Antibody Fv design against a phage head-tail joining protein

The target is a phage head-tail joining protein, or possibly one domain of it: MLTINAPIFDIDGSEIIDDPDQSGLSQFGRRNSRVATLDGGASVNDFGYSDADRTLDIEWRPASRGQADNVARMVKAYSRLIVSCREGCFLGAPDQFTPGENTVHLRIFVERRLDQ

The starting Fv has a heavy chain (HC) and a light chain (LC), each numbered sequentially: VH: EVQLQESGPSLVKPSQTLSLTCSVTGDSITYLDWSWIRKFPGNKLEYMGYIFYGGGTIYHPSLKSRISITRDTSKNQYYLQLNSVTTEDTATYYCARVYPGYWGQGTSVTVSS VL: DIVLTQSPATLSVTPGDSVSLSCRASQSVSSKLHWYQQKSHESPRLLIKYATTLQSGIPSRFSGSGSGTDFTLSINSVETEDFGMYFCQQSREEPATFGGGTKLEIK

Computed backbone of the complex, before any changes:
Amino acid sequence: MLTINAPIFDIDGSEIIDDPDQSGLSQFGRRNSRVATLDGGASVNDFGYSDADRTLDIEWRPASRGQADNVARMVKAYSRLIVSCREGCFLGAPDQFTPGENTVHLRIFVERRLDQ
Amino acid sequence: EVQLQESGPSLVKPSQTLSLTCSVTGDSITYLDWSWIRKFPGNKLEYMGYIFYGGGTIYHPSLKSRISITRDTSKNQYYLQLNSVTTEDTATYYCARVYPGYWGQGTSVTVSS
Amino acid sequence: DIVLTQSPATLSVTPGDSVSLSCRASQSVSSKLHWYQQKSHESPRLLIKYATTLQSGIPSRFSGSGSGTDFTLSINSVETEDFGMYFCQQSREEPATFGGGTKLEIK
């Protein structure tokens, strides 16, 4: 389970994604955990972690067309979104939003963790 | 059926910390986003902050320096802590599920000597 | 902060009457104005979002109109369960703010 949230008050500011594809979330969780254990600080990020280390890829089948449209709206409305998932709670910039025929993909460049 | 119940002191002295508990039944706090809201005398309402599914928080900018929202998932409870209260913090405090907006009954808190 | 002024403060009516409640914003909120109902001993509930959009599950006797600074909540043929407090709320600008409310009461 994962939620996508507006960074400020928004009456439609949260979407619940029950069964997101785990591959992008698992890859991010492993990379993010490595960053936390190396030296415990942003200096590791300054010394050569790539944009891939901060990339959170979310792929899912929307519960409705309305859900996909609302995520699209939030991506256009905000320079930042909040993603809450099992791995944690993250503030980041939406980089790519790709609505497919049956699945939707949202890429977030993570800026910081909110749950620590 | 989701039920929310606020509990805590009805009277707090100025400069002390206000601590409130929201007990949730009929839903798990680990799966949704939860908030604290207050209603001042004169019926003015204010969103204070949120605790998200993954445990992260966002606070109203005017409160950010003195508010803390936490949770205990084993008790299905989440908490408000408001430091350094003044008489201006006298209000009815509600816990709420953000979407769809399910609110508790509210608890009245007076800040007075 | 954007101030929302609701009028009248209290509105006394008989069931079956039609009523209008006003909300005026201190600056334009475009259409980002929402209406809530709070009955005695109940939680607030969302009635109308974005000035005119009726929330799912809300009876069609409720409607909203307006944009910019002047907004109206209308109740066609008030029913006994409609008595309580009504609040407007803007989400155009942080912090999101509420109006002072209108009390709808039985005459």

Nothing was measured in the lab, so every structure and outcome here is a computed prediction.

The mutant bearing HC Y31S, G54D and G55M is predicted to stick to the target far worse than the starting design. Originally, HC Y31 in CDR-H1 rests on target M1, and the CDR-H2 glycines lie close to target D115. The mutant has no reliable pose. Losing the ring, placing an acid near D115 or restricting the backbone could each contribute, and all three substitutions are dropped.

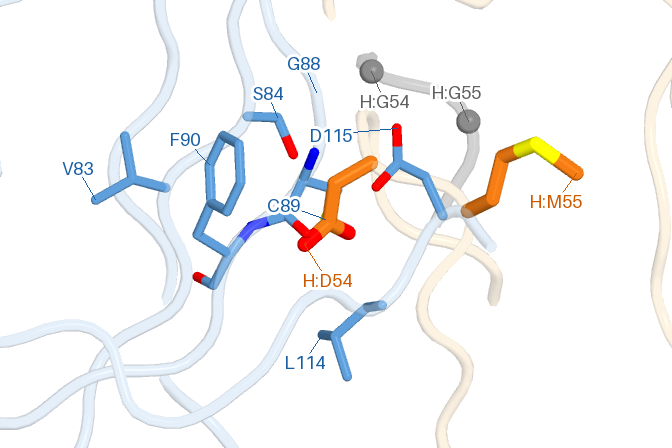
HC G54D and G55M are overlaid on the earlier pose near target S84, C89 and D115, with old side chains gray, new ones orange and target residues blue. Dashes in these pictures mark polar contacts in a single prediction; some don't hold up in repeat predictions, and the text doesn't count them.

Predicted engagement by the HC Y99R mutant is about unchanged. The CDR-H3 tyrosine lies against target I11, G13 and S14 and hydrogen-bonds to the D10 backbone. Arginine instead forms salt bridges with target D12 and E15 and bonds to the S14 backbone. The charge pairing may only repay the lost packing, so the start remains the working design.

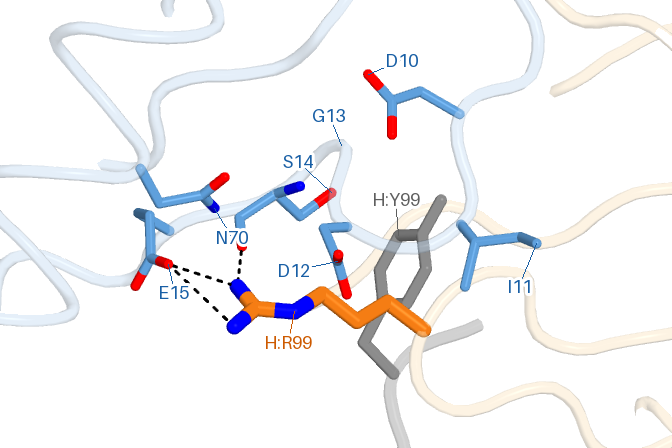
HC Y99R is shown beside target D10 through E15.

Following LC E94V, predicted binding is reduced. This CDR-L3 glutamate leans on target I8 and hydrogen-bonds to the F9 backbone. Valine cannot make that side-chain bond, but no dependable pose emerges to establish the cause. The glutamate stays.

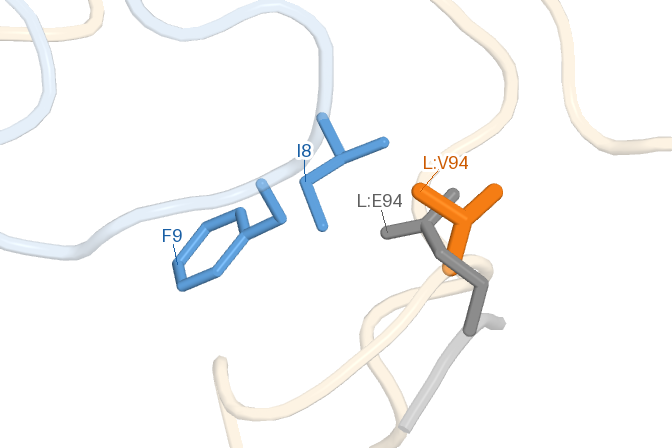
LC E94V is overlaid on the earlier pose beside target I8 and F9.

Think of LC K49D as a predicted downgrade to binding. The framework lysine lies along target I11 and forms a salt bridge with D12. The mutant's pose is uncertain, but a short acid would plausibly lose the packing and repel D12. The lysine is retained.

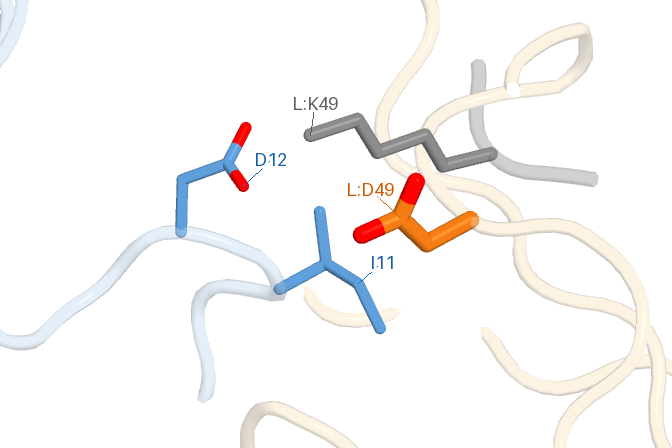
LC K49D is overlaid on the earlier pose beside target I11 and D12.

For HC D33P with I58L, the computed call is improved binding. In CDR-H1, proline replaces a hydrogen bond to target S14 with packing on it, while the CDR-H2 leucine touches target I82 as isoleucine did. HC T57 gains a backbone-to-backbone bond with target L114 and HC V98 reaches target F9, though HC Y99 loses its bond to target D10. The loops may seat better, but neither substitution can be credited alone. Both enter the working design.

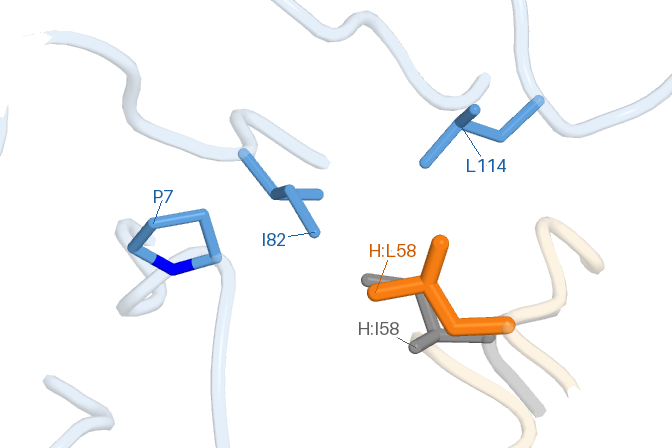
HC I58L is shown with target P7, I82 and L114.

The HC P33E mutant is expected to hold the target far worse than the working design, and it yields no trustworthy pose. Proline sits against target S14, where a longer, charged side chain may be hard to accommodate. Proline stays.

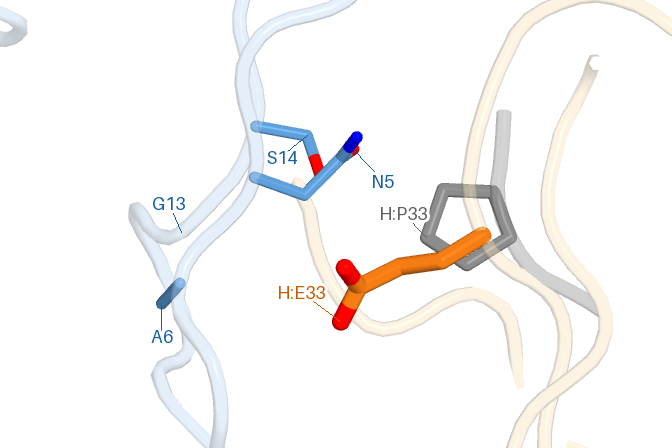
HC P33E is shown near target N5, A6, G13 and S14.

Modelled engagement wanes with HC L58F. Leucine touches target I82, whereas phenylalanine finds no stable contact. HC T57 loses its bond to target L114 and HC Y53 leaves target M1, although LC K49 gains packing on target D12. The ring probably unsettles CDR-H2 and is not kept.

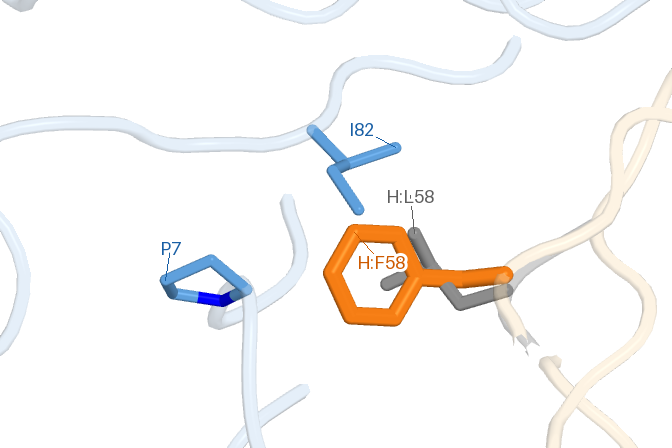
HC L58F is shown with target P7 and I82.

Following HC P33E with F52Y, predicted binding is greatly reduced. Glutamate now touches target N5 and hydrogen-bonds to S14, tyrosine keeps the phenylalanine's contacts with target N5, I82 and C89, and HC G54 gains a bond to target S84. These contacts do not explain the drop. Since HC P33E alone is similarly costly, it is the likelier cause. Neither is retained.

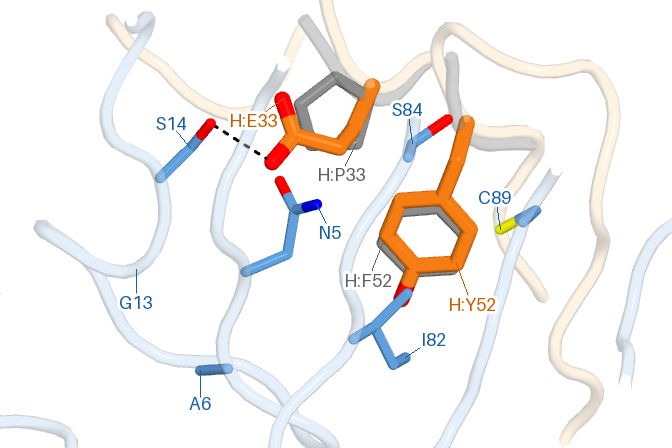
HC F52Y and P33E are shown with target N5, S14, I82 and C89.

HC F52R and P100K with LC E94T amount to a predicted downgrade. Arginine gives up the ring's packing on target N5, I82 and C89 for a bond to the P7 backbone. The CDR-H3 lysine engages target I11 and D12 where proline had no steady contact, while threonine loses the glutamate's hold on target I8 and F9. The pose shifts, bringing HC Y31 onto target T3 and S84 and taking HC Y53 off target M1 and C85. The new contacts apparently cannot cover the losses, and the set is dropped.

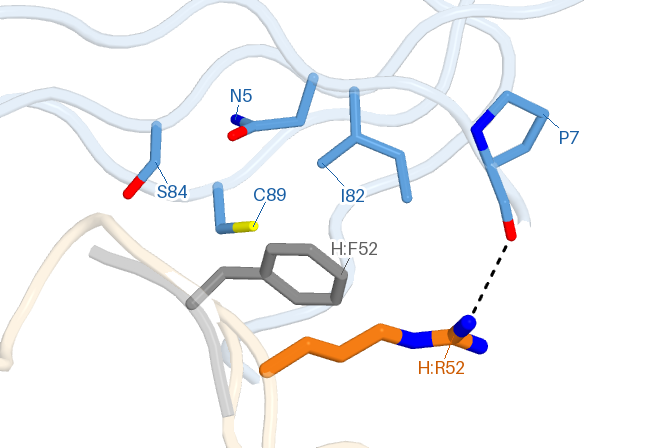
HC F52R is shown among target N5, P7, I82 and C89.

For LC H34M with S91I, the computed call is essentially unchanged binding. Methionine in CDR-L1 loses the histidine's contact with target I11, and isoleucine in CDR-L3 meets target I8 where serine met F9. HC Y50 picks up target I8, but HC K64 approaches the like-charged target R112. Gains and losses may cancel, and the working design stands.

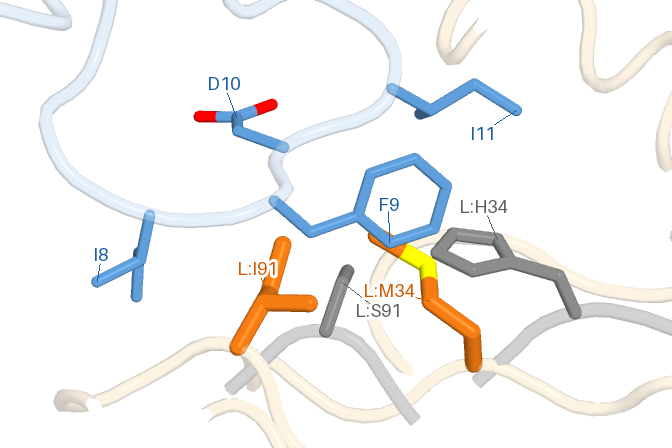
LC S91I and H34M are shown along target I8 through I11.

The mutant bearing HC G54K with LC Y50W and E94I is predicted to stick about as well as the working design. Lysine reaches target C85 and R86, where glycine made little contact. Tryptophan in CDR-L2 keeps a hydrogen bond to target D12 but loses the tyrosine's bond to D10 and packing on I11. Isoleucine still touches target I8, and HC Y50 now bonds to the target F9 backbone in place of LC E94. That bond at LC 94 thus seems replaceable in this context. None is carried forward.

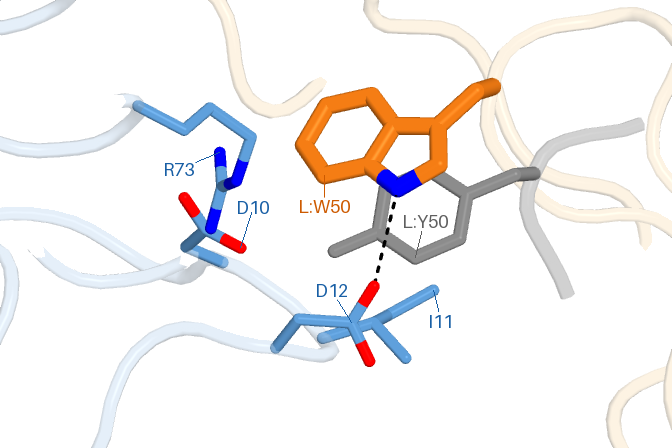
LC Y50W is shown with target D10, I11, D12 and R73.

Predicted engagement weakens with HC L32V. Both CDR-H1 side chains touch target I16, but the bond between HC T57 and target L114 disappears. The shorter valine may alter how the heavy chain seats, though the local contacts do not show why. Leucine stays.

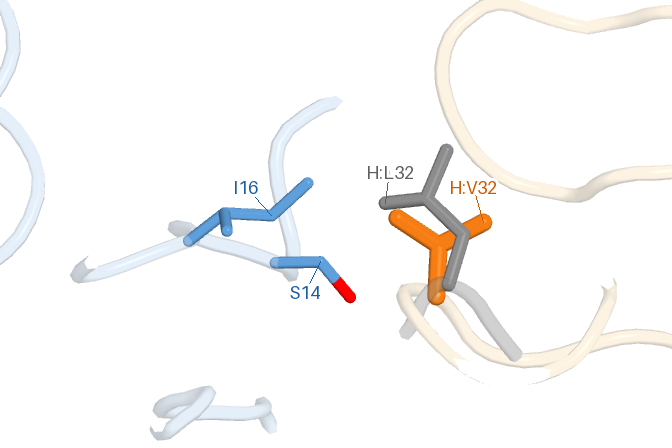
HC L32V is shown beside target S14 and I16.

Following HC G54I, predicted binding is enhanced. Glycine only grazes target C85 and D115, whereas isoleucine settles against G88, C89 and D115. HC Y50 also gains a bond to the target F9 backbone. The nonpolar side chain probably fills spare room beside the target's strands, and it joins the working design.

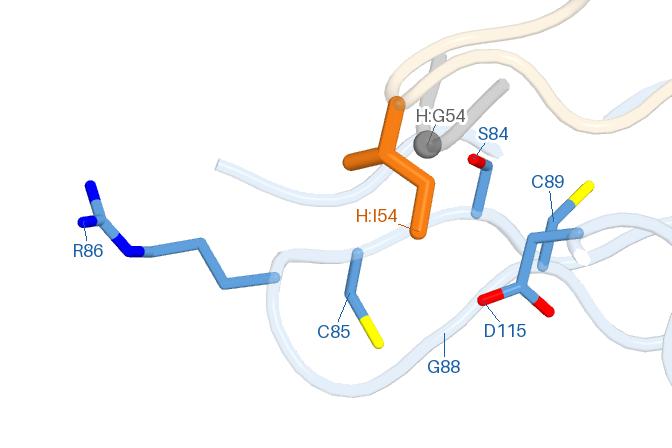
HC G54I is shown with target C85, G88, C89 and D115.

Think of HC Y50L with Y53H as a large predicted downgrade. Leucine loses the CDR-H2 tyrosine's packing on target I8 and F9 and its bond to the F9 backbone. Histidine still touches target S84 and C85 but loses M1, T3 and the backbone bond to S84, and HC P33 leaves target S14. The tyrosines' reach likely matters, though their shares cannot be separated. Both are kept.

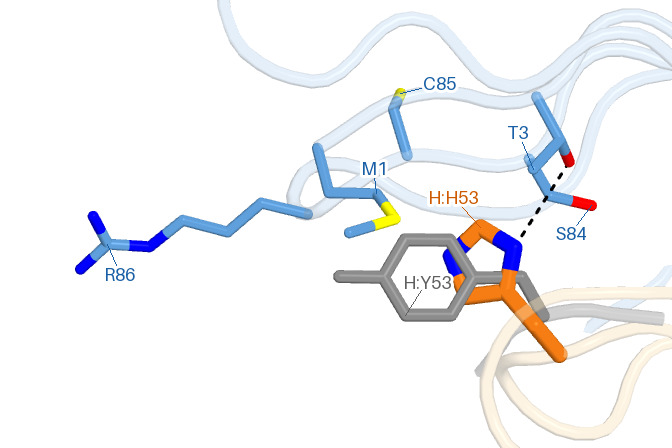
HC Y53H is shown with target M1, T3, S84 and C85.

For HC F52Y with V98T, the computed call is little change. Tyrosine preserves the packing on target N5, I82 and C89, and threonine in CDR-H3 touches target F9 as valine did. HC Y50 loses its bond to target F9 and HC L58 leaves target P7. Similar shapes probably explain the tolerance, but the pair is not adopted.

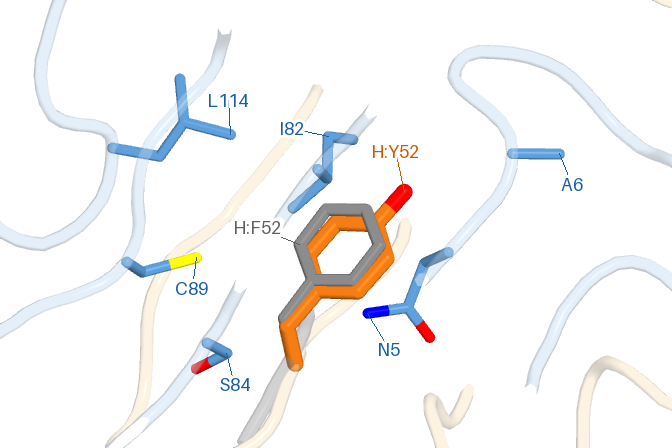
HC F52Y is shown with target N5, I82 and C89.

The mutant bearing HC V98T and Y99N with LC K32Y is predicted to stick far better than the working design. Threonine extends valine's contact with target F9 to D10 and I11. Where tyrosine lay against target I11 and D12, asparagine pairs backbones with I11, touches D12 and S14, and bonds to the G13 and S14 backbone. In CDR-L1, lysine scarcely reached target A77, while tyrosine rests on A77 and R73 and hydrogen-bonds to R73.

HC S35, I37 and A96 also close around target F9, although that residue loses LC Q89 packing and its HC Y50 bond, and LC E94 leaves target I8. The smaller asparagine may let the target loop sit deeper while the new ring adds a hold on the helix. No substitution is isolated, and all three are carried forward.

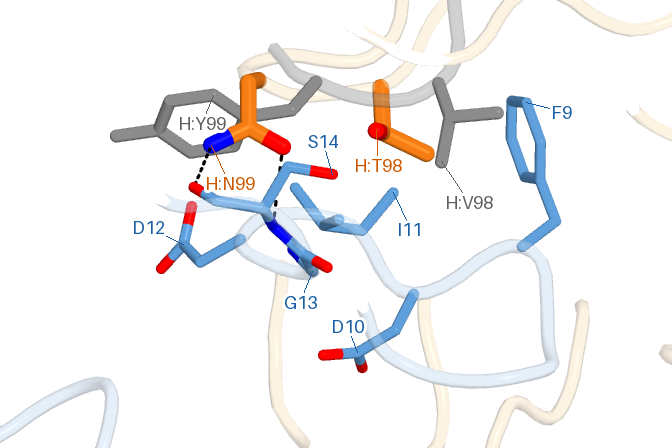
HC Y99N and V98T are shown along target F9 through S14.

Modelled engagement persists about unchanged with HC I54G and L58N. Glycine gives up packing on target G88 and C89 and only grazes D115, while asparagine trades leucine's packing on target P7 for a bond to its backbone. HC Y50 loses a bond to target I8, and HC Y53 leaves target T3. Either asparagine compensates or the isoleucine now matters less. The working design is retained.

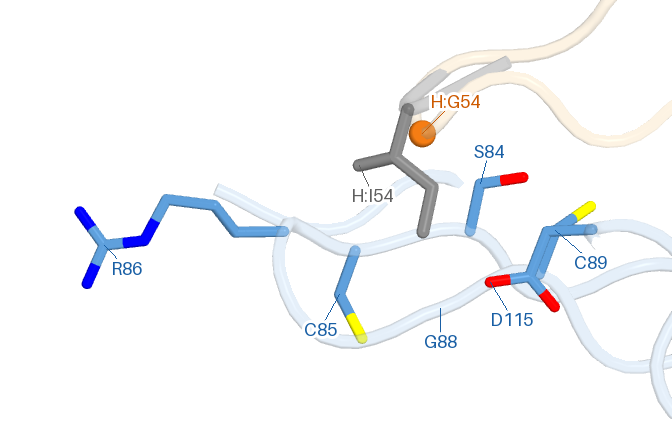
HC I54G is shown with target C85, G88, C89 and D115.

The best design carries HC D33P, G54I, I58L, V98T and Y99N with LC K32Y, and is predicted to bind far better than the start, in a confidently modelled pose: VH: EVQLQESGPSLVKPSQTLSLTCSVTGDSITYLPWSWIRKFPGNKLEYMGYIFYIGGTLYHPSLKSRISITRDTSKNQYYLQLNSVTTEDTATYYCARTNPGYWGQGTSVTVSS VL: DIVLTQSPATLSVTPGDSVSLSCRASQSVSSYLHWYQQKSHESPRLLIKYATTLQSGIPSRFSGSGSGTDFTLSINSVETEDFGMYFCQQSREEPATFGGGTKLEIK

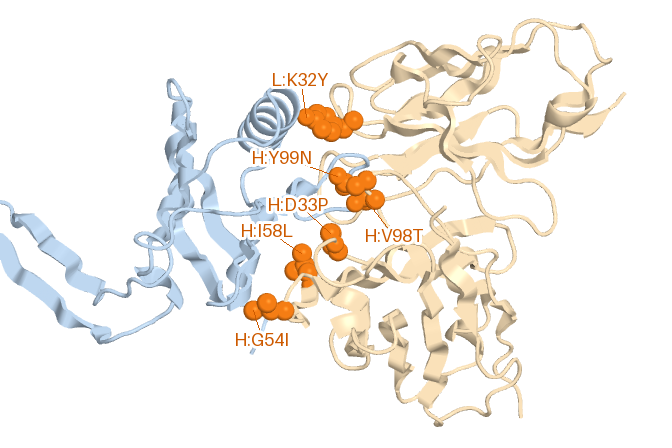
The whole final complex has the target pale blue, the binder pale orange and the side chains that differ from the start as orange spheres.

The predictions favor a binder that encloses the target loop from I8 to G13. Target F9 lies among HC S35, I37, Y47, Y50, A96 and T98, and target I11 meets LC H34, L46, K49 and Y50. The loop's acids suit lysine at LC 49 and a hydrogen-bond donor at LC 50. The largest predicted gain comes with small polar residues at HC 98 and 99 together with tyrosine at LC 32, facing target R73 and A77.

Over the target's strands, the predictions favor phenylalanine or tyrosine at HC 52 and tyrosine at HC 53, with proline at HC 33 and leucine at HC 32 by target S14 and I16. Isoleucine helps at HC 54 but is dispensable in at least one combination. They disfavor glutamate at HC 33, aspartate at LC 49, phenylalanine at HC 58, valine at HC 32 or LC 94, and shrinking HC Y50 and Y53 together. Extra salt bridges to target D12 bring no predicted gain in the mutants that form them.